Interviewer: What surface of the target does this binder cover?

Designer: The target is a DUF6566 domain-containing protein from Pseudomonas, and the binder is an antibody Fv. VH covers a loop mixing acidic and hydrophobic residues and reaches a helix, while VL lies over neighbouring strands.

Interviewer: The target sequence is MRSRSEQHTVMDDYKGYDIAVRITGPTDKDAGKGFTATISISKNGEEVFPTFKESDTSHRTDDEAVQAGITIARQEIDKLD

The starting design, numbered sequentially along each chain, is VH: DVQLQESGPSLVKPSQTLSLTCSVTGDSVTKAVRSWIRKFPGNRLEYMGYVTSEGYTYYNPSLKSRISITRDTSKNQYYLDLNSVTTEDTATYYCANYSGRYWGQGTLVTVSA VL: DIVLTQSPATLSVTPGNSVSLSCRASQSIDDMLHWYQQKSHESPRLLIKFANELVSGIPSRFSGSGSGTDFTLSINSVETEDFGMYFCQQVDSDYFTFGGGTKLEIK

Here is the predicted structure of the unmutated complex.
């Protein structure tokens, strides 16, 4: 049996930037896990950093992927100052 | 209101460097990811590269040894340099935001002896 | 690496009818696909981002669907201003490959 991937987006607001974390998963039923995050950081409707995915990283749960994505995004925003 | 405008020569000889300027108005050049894209005869589009808000660059691997994207914050401009051009570099060149929301009008550059 | 194949190459339609344009990726790109319109002598215009997100200011007769490898741009009740070229772009890898385009023309 083949699981369908699910996608949803969690929004965050940090230092005047808009963070969008799109979660995909679970992607592989044999692994029993595999949530990954795609991160977009924008201000005034324009990306300030290229949209990117976590490389070689998957998480057991949706919540873990969300928190990782937000943490990474906030770290990148901090570097812009 | 953000506007982008390309400028530079319309004719470049083979083996020379193609140099283009994108002038940005209505926004600081450093407040978005800034890109260069070209359209060849026959409607084929190629993404050439970008420079981020922090000044990091990415170049399409097919161009990596020949391409440079830089910017000048005091003039609110960013630039494309493409070295060692051939007739296959004849195209309409666009500057655009990474988002795809804002594009310049495009400038045709012909590479010809 | 990632090849986008758009079909059909040309689509003739009478205004008022609906159409669907296809973009197929050579490997999964999740939802990392944008759609552009380009009319003669104009710059590309972003219509849809991330497969299905309609851009502000774009008419609601445009919509996008799909994920993975198969993507569709739909135009309900085509209007005369809709004729022109349509391109898909993958934004999953740094190459940001474009499809070869579909020409939408009056029948």
């Amino acid at each position: 049996m083949r699981s369908r991937s699910e996608q949803h987006t969690v929004m965050d607001d940090y230092k005047g930037y808009d963070i969008a974390v799109r979660i995909t998963g679970p992607t592989d039923k044999d692994a029993g896990k595999g949530f990954t995050a795609t991160i977009s950081i924008s201000k005034n409707g324009e990306e300030v950093f290229p949209t990117f995915k976590e490389s070689d990283t998957s998480h057991r749960t949706d919540d873990e992927a969300v928190q990782a994505g937000i943490t990474i995004a906030r770290q990148e925003i901090d570097k812009l100052d | 209101d953000v506007q982008l405008q390309e400028s530079g020569p319309s004719l470049v000889k083979p083996s020379q460097t193609l140099s283009l300027t994108c002038s940005v108005t209505g926004d600081s050049v450093t407040k978005a990811v800034r890109s260069w894209i070209r359209k060849f005869p026959g409607n084929r589009l190629e993404y050439m590269g970008y420079v981020t808000s922090e000044g990091y660059t990415y170049y399409n691997p097919s161009l990596k040894s020949r391409i440079s994207i830089t910017r000048d914050t005091s003039k609110n401009q960013y630039y494309l340099d493409l070295n060692s051009v051939t007739t296959e570099d004849t195209a309409t060149y666009y500057c655009a935001n990474y988002s795809g929301r804002y594009w310049g009008q495009g400038t045709l550059v012909t590479v010809s002896a | 690496d990632i090849v986008l194949t758009q079909s059909p190459a040309t689509l003739s339609v009478t205004p008022g009818n609906s159409v669907s344009l296809s973009c197929r990726a050579s490997q999964s790109i999740d939802d990392m696909l944008h759609w552009y319109q380009q009319k003669s002598h104009e710059s590309p215009r972003l219509l849809i981002k991330f497969a299905n997100e309609l851009v502000s200011g774009i008419p609601s007769r445009f919509s996008g669907s799909g994920s993975g490898t198969d993507f569709t741009l739909s135009i309900n009740s085509v209007e005369t201003e809709d004729f022109g070229m349509y391109f898909c772009q993958q934004v999953d890898s740094d190459y940001f490959t474009f499809g070869g385009g579909t020409k939408l023309e009056i029948k």

How should we read the results?

Designer: Every structure and outcome here comes from computation, with nothing measured. A mutant that scores above another is only predicted to bind better.

Interviewer: Take the mutant with VL Phe50Ile in CDR-L2 and VL Asp92Asn in CDR-L3.

Designer: It scores below the starting design, which we keep. Phe50 rests against the target's Arg22 and Thr51, and Asp92 forms a salt bridge with target Lys53. The mutant gives up both a ring and a charge, and its pose is too uncertain to show which matters more.

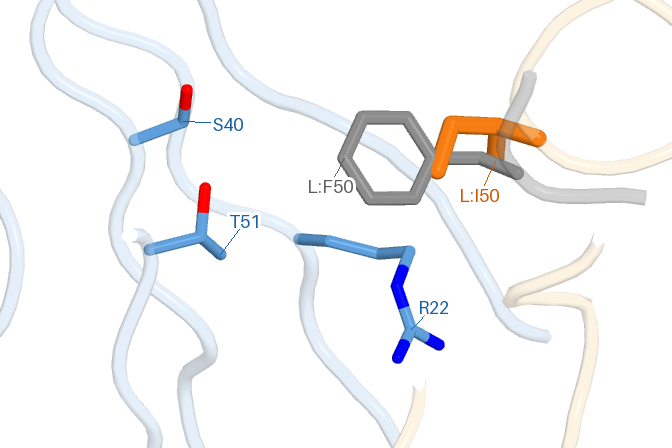
VL Phe50Ile near Arg22, Ser40 and Thr51, with the old side chain gray, the new one orange and target residues blue. Throughout, dashed lines are the polar contacts of just the one model drawn; a bond that most other predictions lack is treated as absent in the text.

Interviewer: What about VL Asp31Gly in CDR-L1?

Designer: That scores above the start and becomes the best design so far. Asp31 has a salt bridge with target Arg22, whereas glycine makes no steady contact. VH also loses its contacts with target Val48 and a backbone hydrogen bond from Val33 to target Glu47. These losses don't explain the gain, though glycine may let the CDR settle more comfortably.

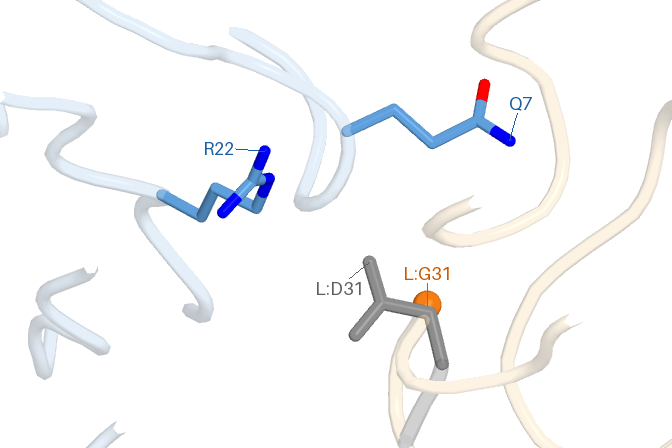
VL Asp31Gly with target Gln7 and Arg22.

Interviewer: With Gly31 carried forward, how does VL Asp92Val fare?

Designer: It scores below the best design so far. Valine cannot replace the salt bridge to target Lys53 and finds no lasting partner. VH Ala32 gains contact with target Glu46 and VH Val33 recovers its backbone bond, but apparently that doesn't make up for the lost charge pair.

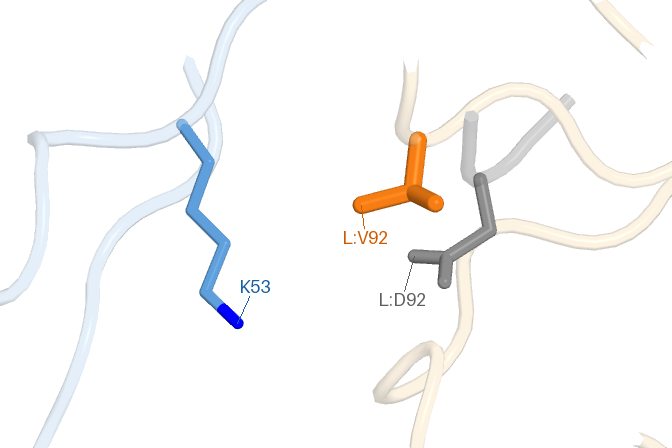
VL Asp92Val with target Lys53.

Interviewer: And VH Tyr58Phe in CDR-H2?

Designer: It scores about level, so we keep tyrosine. Neither ring touches the target consistently, which probably explains why removing the hydroxyl matters little. VH Ala32 picks up contact with target Glu46, to no clear benefit.

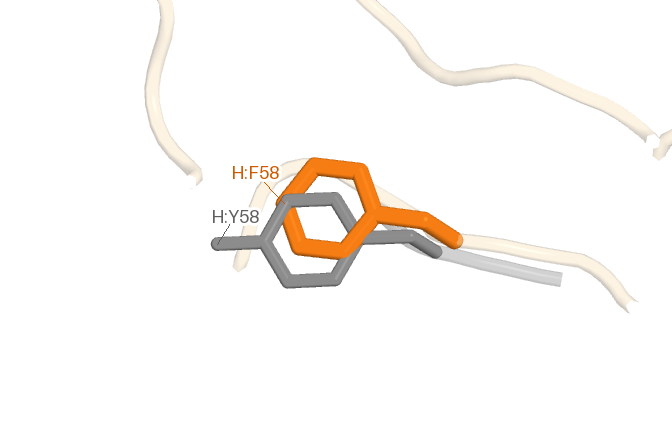
VH Tyr58Phe, with no target residue close enough to draw.

Interviewer: What happens with VL Asp30Leu, in CDR-L1, plus VL Phe50Ile?

Designer: The pair scores far below the best design so far. Asp30 touches target Thr24 and pairs with Lys53, while Phe50 lies against Arg22. Leucine cannot pair with a charge, and isoleucine has no flat face to offer arginine. Either loss could contribute, and no reliable pose emerges.

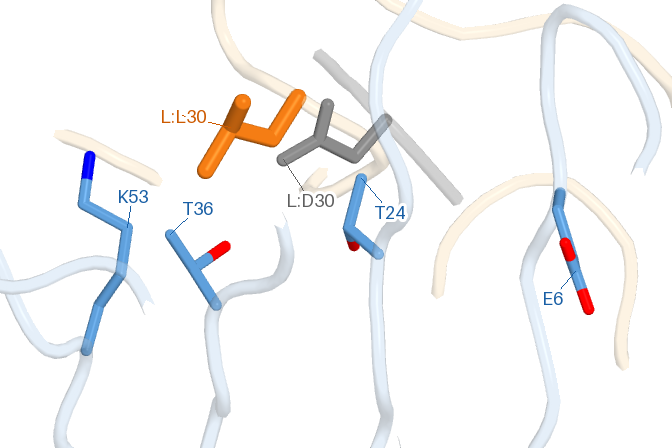
VL Asp30Leu with target Glu6, Thr24, Thr36 and Lys53.

Interviewer: How about VH Ser99Arg in CDR-H3 with VL Asp92Glu?

Designer: This mutant scores far below, too. Ser99 donates a hydrogen bond to target Glu46, and Asp92 pairs with target Lys53. The new charges look suitable, but both side chains are longer and may not fit. Without a trustworthy pose, that remains a guess.

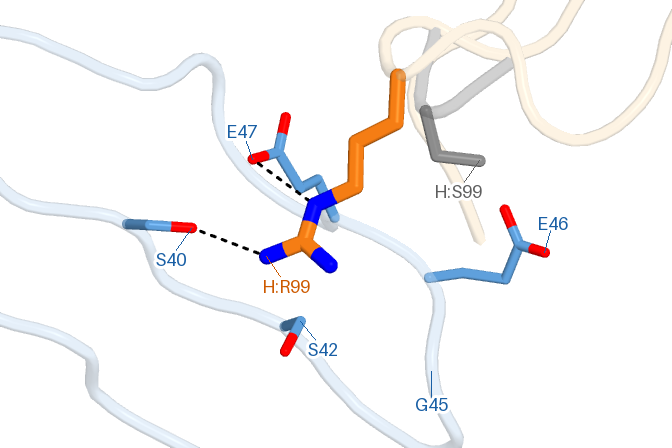
VH Ser99Arg with target Ser40, Ser42, Gly45, Glu46 and Glu47.

Interviewer: What does VL Met32Glu do in CDR-L1?

Designer: It scores about the same and isn't adopted. Glutamate preserves methionine's contact with target Thr38 and adds a salt bridge to Arg22. However, VL Glu53, which pairs with Arg22 in the best design so far, loses that bridge. The arginine seems simply to trade partners.

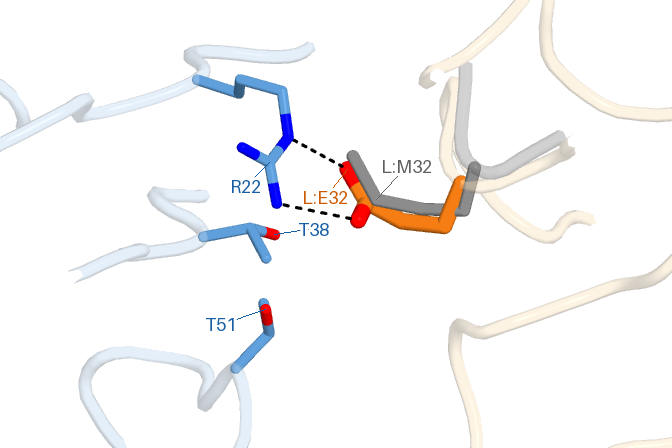
VL Met32Glu with target Arg22, Thr38 and Thr51.

Interviewer: Consider VH Ala32Gly in CDR-H1 with VH Tyr98Phe in CDR-H3.

Designer: Together they score far below the best design so far. Ala32 only grazes target Glu47, but Tyr98 nestles against Glu47 and Pro50 and hydrogen-bonds to the backbone of Thr51. Losing the hydroxyl could break that bond, and glycine could loosen CDR-H1. The mutant cannot be placed with confidence, and the two effects can't be separated.

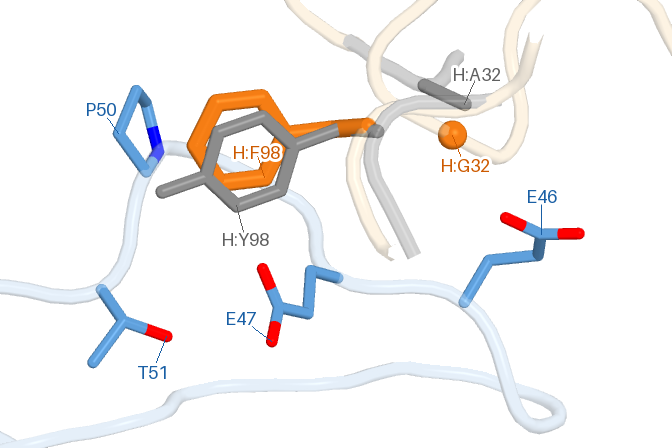
VH Tyr98Phe and Ala32Gly with target Glu46, Glu47, Pro50 and Thr51.

Interviewer: And VL Met32Tyr with VL Phe50Leu?

Designer: That combination scores far below as well, leaving no dependable pose. Met32 originally meets target Thr38, and Phe50 meets Arg22. A rigid tyrosine might crowd space that flexible methionine fits, while leucine removes the ring beside the arginine.

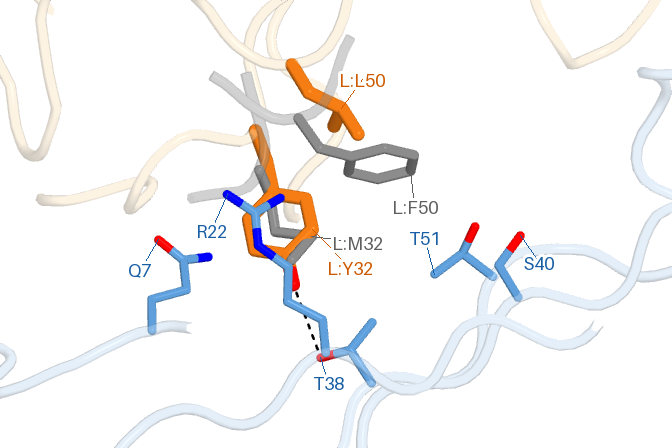
VL Met32Tyr and Phe50Leu with target Gln7, Arg22, Thr38, Ser40 and Thr51.

Interviewer: What about VL Phe50Val by itself?

Designer: It scores far below the best design so far, and this time a single edit is responsible. The binding pose becomes uncertain once the ring against target Arg22 is gone. Aromatic faces pair well with arginine's flat, charged end, so I infer that a small hydrophobic side chain is a poor substitute.

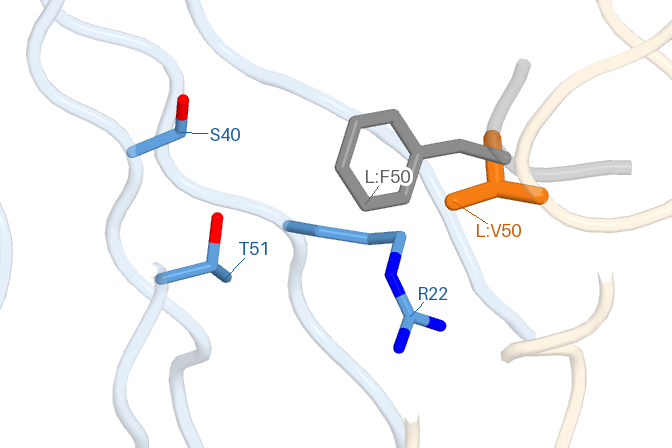
VL Phe50Val with target Arg22, Ser40 and Thr51.

Interviewer: Suppose VH Arg101Ser, in CDR-H3, accompanies VL Met32Glu.

Designer: The mutant scores far below, with no convincing placement on the target. Met32 contacts target Thr38, and Arg101 only brushes Asn44, Gly45 and Glu46 at this stage. Since Met32Glu alone is neutral, suspicion falls on Arg101Ser or the combination. A positive charge near the acidic loop may matter more than those light contacts suggest.

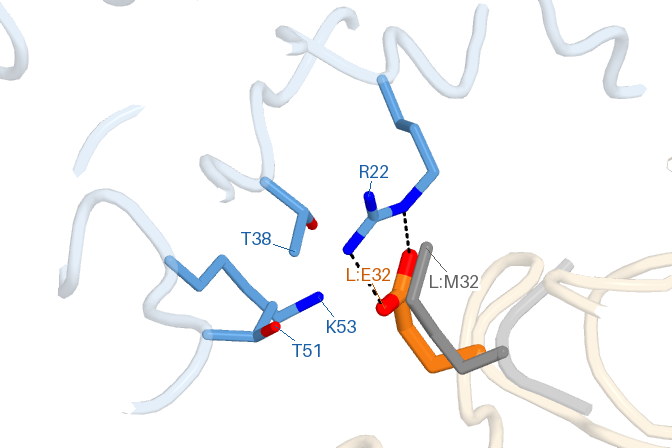
VL Met32Glu with target Arg22, Thr38, Thr51 and Lys53.

Interviewer: How do VH Val33Ile in CDR-H1 and VH Ser53Pro in CDR-H2 do?

Designer: They score above the best design so far, and both are carried forward. Val33 contacts only target Phe49, whereas the larger isoleucine spans Glu47, Val48, Phe49 and Pro50. Proline sits against Val48, which serine scarcely reaches, and VH Ala32 gains contact with Glu46. Fuller coverage of the loop's hydrophobic stretch probably helps, though neither edit can take the credit alone.

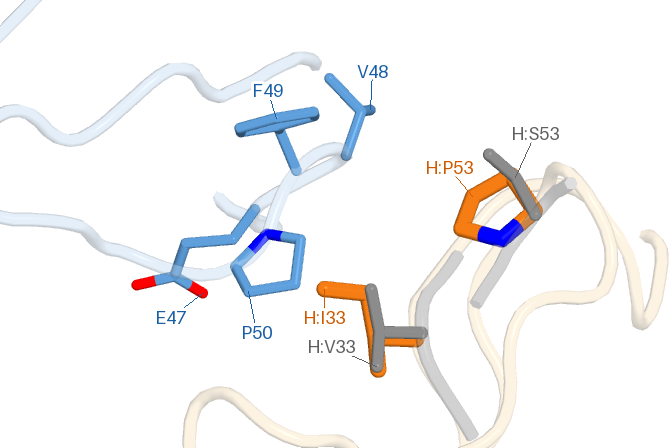
VH Val33Ile and Ser53Pro with target Glu47, Val48, Phe49 and Pro50.

Interviewer: On that background, what about VH Arg101Pro?

Designer: It scores below the best design so far. Arg101 now hydrogen-bonds to the backbone of target Asn44 and Gly45 and forms a salt bridge with Glu46. Proline just skims Gly45. VH Ser99 loses its bond to Glu46, and VH Asp27 ends up near that like charge. New contacts from VH Val2 and the Ile33 backbone apparently cannot offset the disrupted polar network.

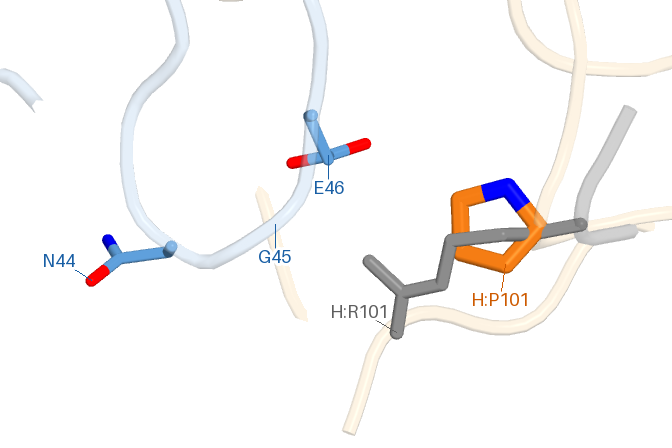
VH Arg101Pro with target Asn44, Gly45 and Glu46.

Interviewer: And VL Asp30Glu with VL Phe50Tyr?

Designer: They score roughly even with the best design so far, which stays. Glu30 retains the contacts with target Thr24 and Lys53 and adds a hydrogen bond to Thr36. Tyr50 stays against Arg22 and adds bonds to Ser40, Glu47 and Thr51. Preserving the charge and the ring seems tolerated, but the extra bonds bring no net gain, perhaps because they replace bonds to water.

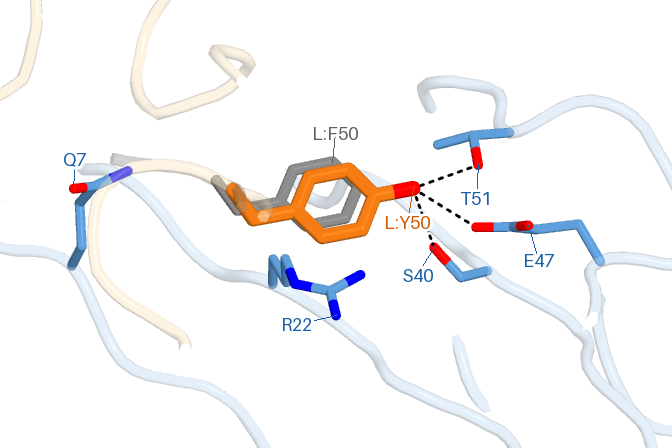
VL Phe50Tyr with target Gln7, Arg22, Ser40, Glu47 and Thr51.

Interviewer: What does VL Glu53Lys do in CDR-L2?

Designer: It scores far below the best design so far. Glutamate's salt bridge to target Arg22 disappears, and lysine, sharing the arginine's charge, finds no stable contact. VH Pro53 also leaves target Val48. VL Gly31 gains a backbone hydrogen bond to target Gln7 and VL Lys49 pairs with target Glu47, but the charge reversal seems to outweigh both.

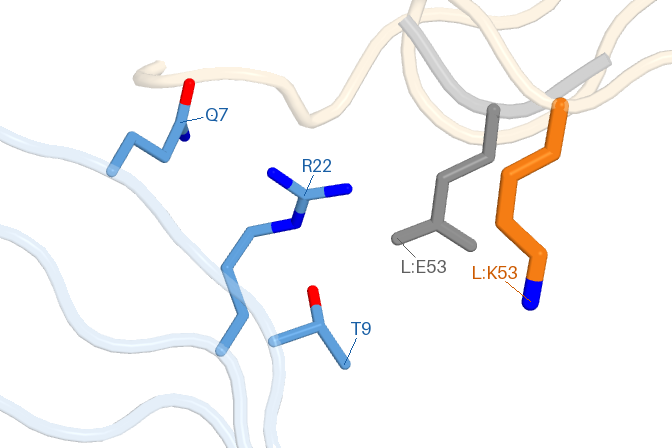
VL Glu53Lys with target Gln7, Thr9 and Arg22.

Interviewer: How does VH Ser99Gly fare with VL Asp30Glu?

Designer: That mutant scores below the best design so far. Glycine drops serine's hydrogen bond to target Glu46, and VH Arg101 loses its bond to the Gly45 backbone. Glu30 still touches target Thr24 and bonds to Thr36, but here lacks the Lys53 salt bridge. Both chains lose polar contacts, so either edit may be costly.

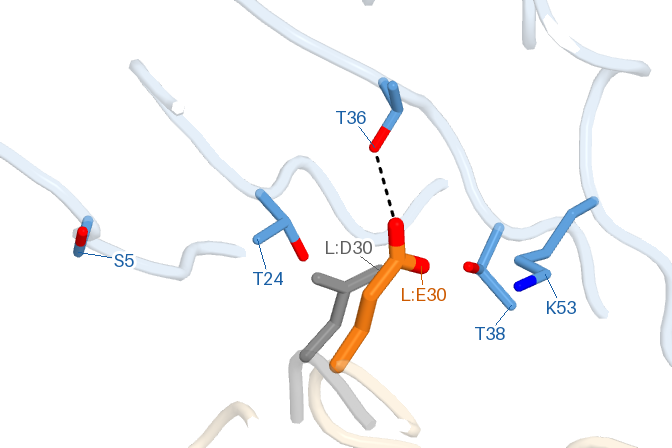
VL Asp30Glu with target Ser5, Thr24, Thr36, Thr38 and Lys53.

Interviewer: What about VH Lys31Glu and VH Ile33Asn, both in CDR-H1?

Designer: They score far below, and the pose is unresolved. Lys31 has only glancing contact with target Val48, while Ile33 covers Glu47 through Pro50. Asparagine puts a polar group against a largely hydrophobic patch, and glutamate adds negative charge near an acidic loop. Both are plausible causes.

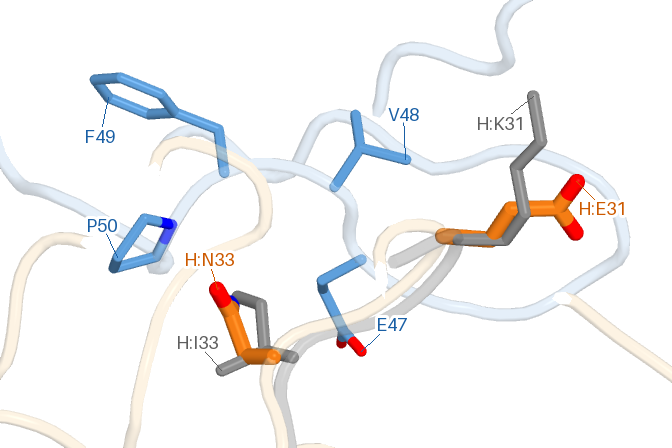
VH Ile33Asn and Lys31Glu, laid onto the earlier design's pose, with target Glu47, Val48, Phe49 and Pro50.

Interviewer: And VH Arg101Tyr with VL Phe50Leu?

Designer: The pair scores far below the best design so far, and its placement is uncertain. Arg101 engages target Asn44, Gly45 and Glu46, and Phe50 lies against Arg22. Tyrosine cannot supply the salt bridge, nor leucine the aromatic face. That fits the earlier losses at both positions, though their shares here are unknown.

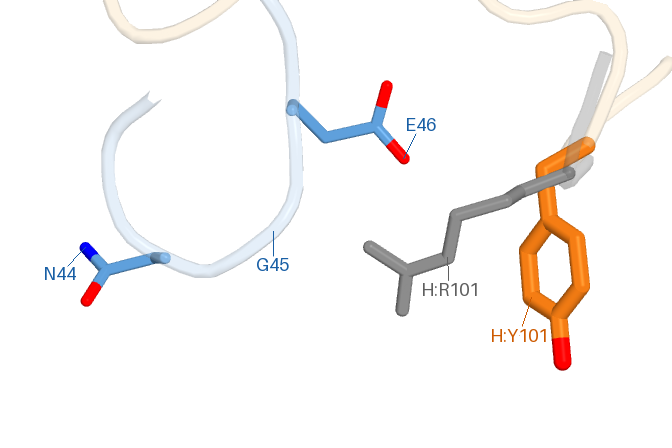
VH Arg101Tyr with target Asn44, Gly45 and Glu46.

Interviewer: Which design comes out best overall?

Designer: The one carrying VL Asp31Gly, VH Val33Ile and VH Ser53Pro. It scores far above the start, with moderate confidence in its predicted interface. Its sequence is VH: DVQLQESGPSLVKPSQTLSLTCSVTGDSVTKAIRSWIRKFPGNRLEYMGYVTPEGYTYYNPSLKSRISITRDTSKNQYYLDLNSVTTEDTATYYCANYSGRYWGQGTLVTVSA VL: DIVLTQSPATLSVTPGNSVSLSCRASQSIDGMLHWYQQKSHESPRLLIKFANELVSGIPSRFSGSGSGTDFTLSINSVETEDFGMYFCQQVDSDYFTFGGGTKLEIK

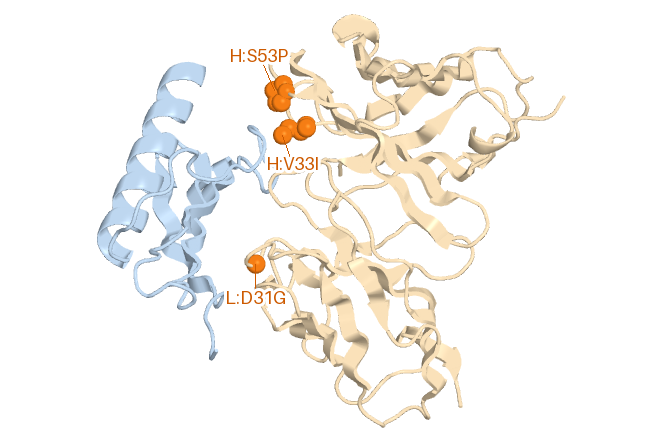
The whole final complex, with the target pale blue, the binder pale orange and side chains that differ from the start as orange spheres.

Interviewer: So what does this target want from a binder?

Designer: The predictions favor hydrophobic coverage of the target loop around Val48 to Pro50, supplied by VH Ile33 and Pro53 together, with VH Tyr98 reaching the Thr51 backbone. Around target Glu46, they favor a positive charge at VH 101 and a small hydrogen-bond donor at VH 99, although the evidence for Ser99 and Tyr98 comes from paired edits.

On the VL side, they favor an aromatic ring at position 50 and an acid at 53 for target Arg22, and an acid at 92, probably also at 30, for target Lys53. Glycine is preferred to aspartate at VL 31, so not every salt bridge is worth keeping.

They argue against aliphatic residues at VL 50, a positive charge at VL 53, losing VH Arg101 and, less certainly, a polar residue at VH 33. Extra polar contacts need not help, especially when they only displace an existing partner.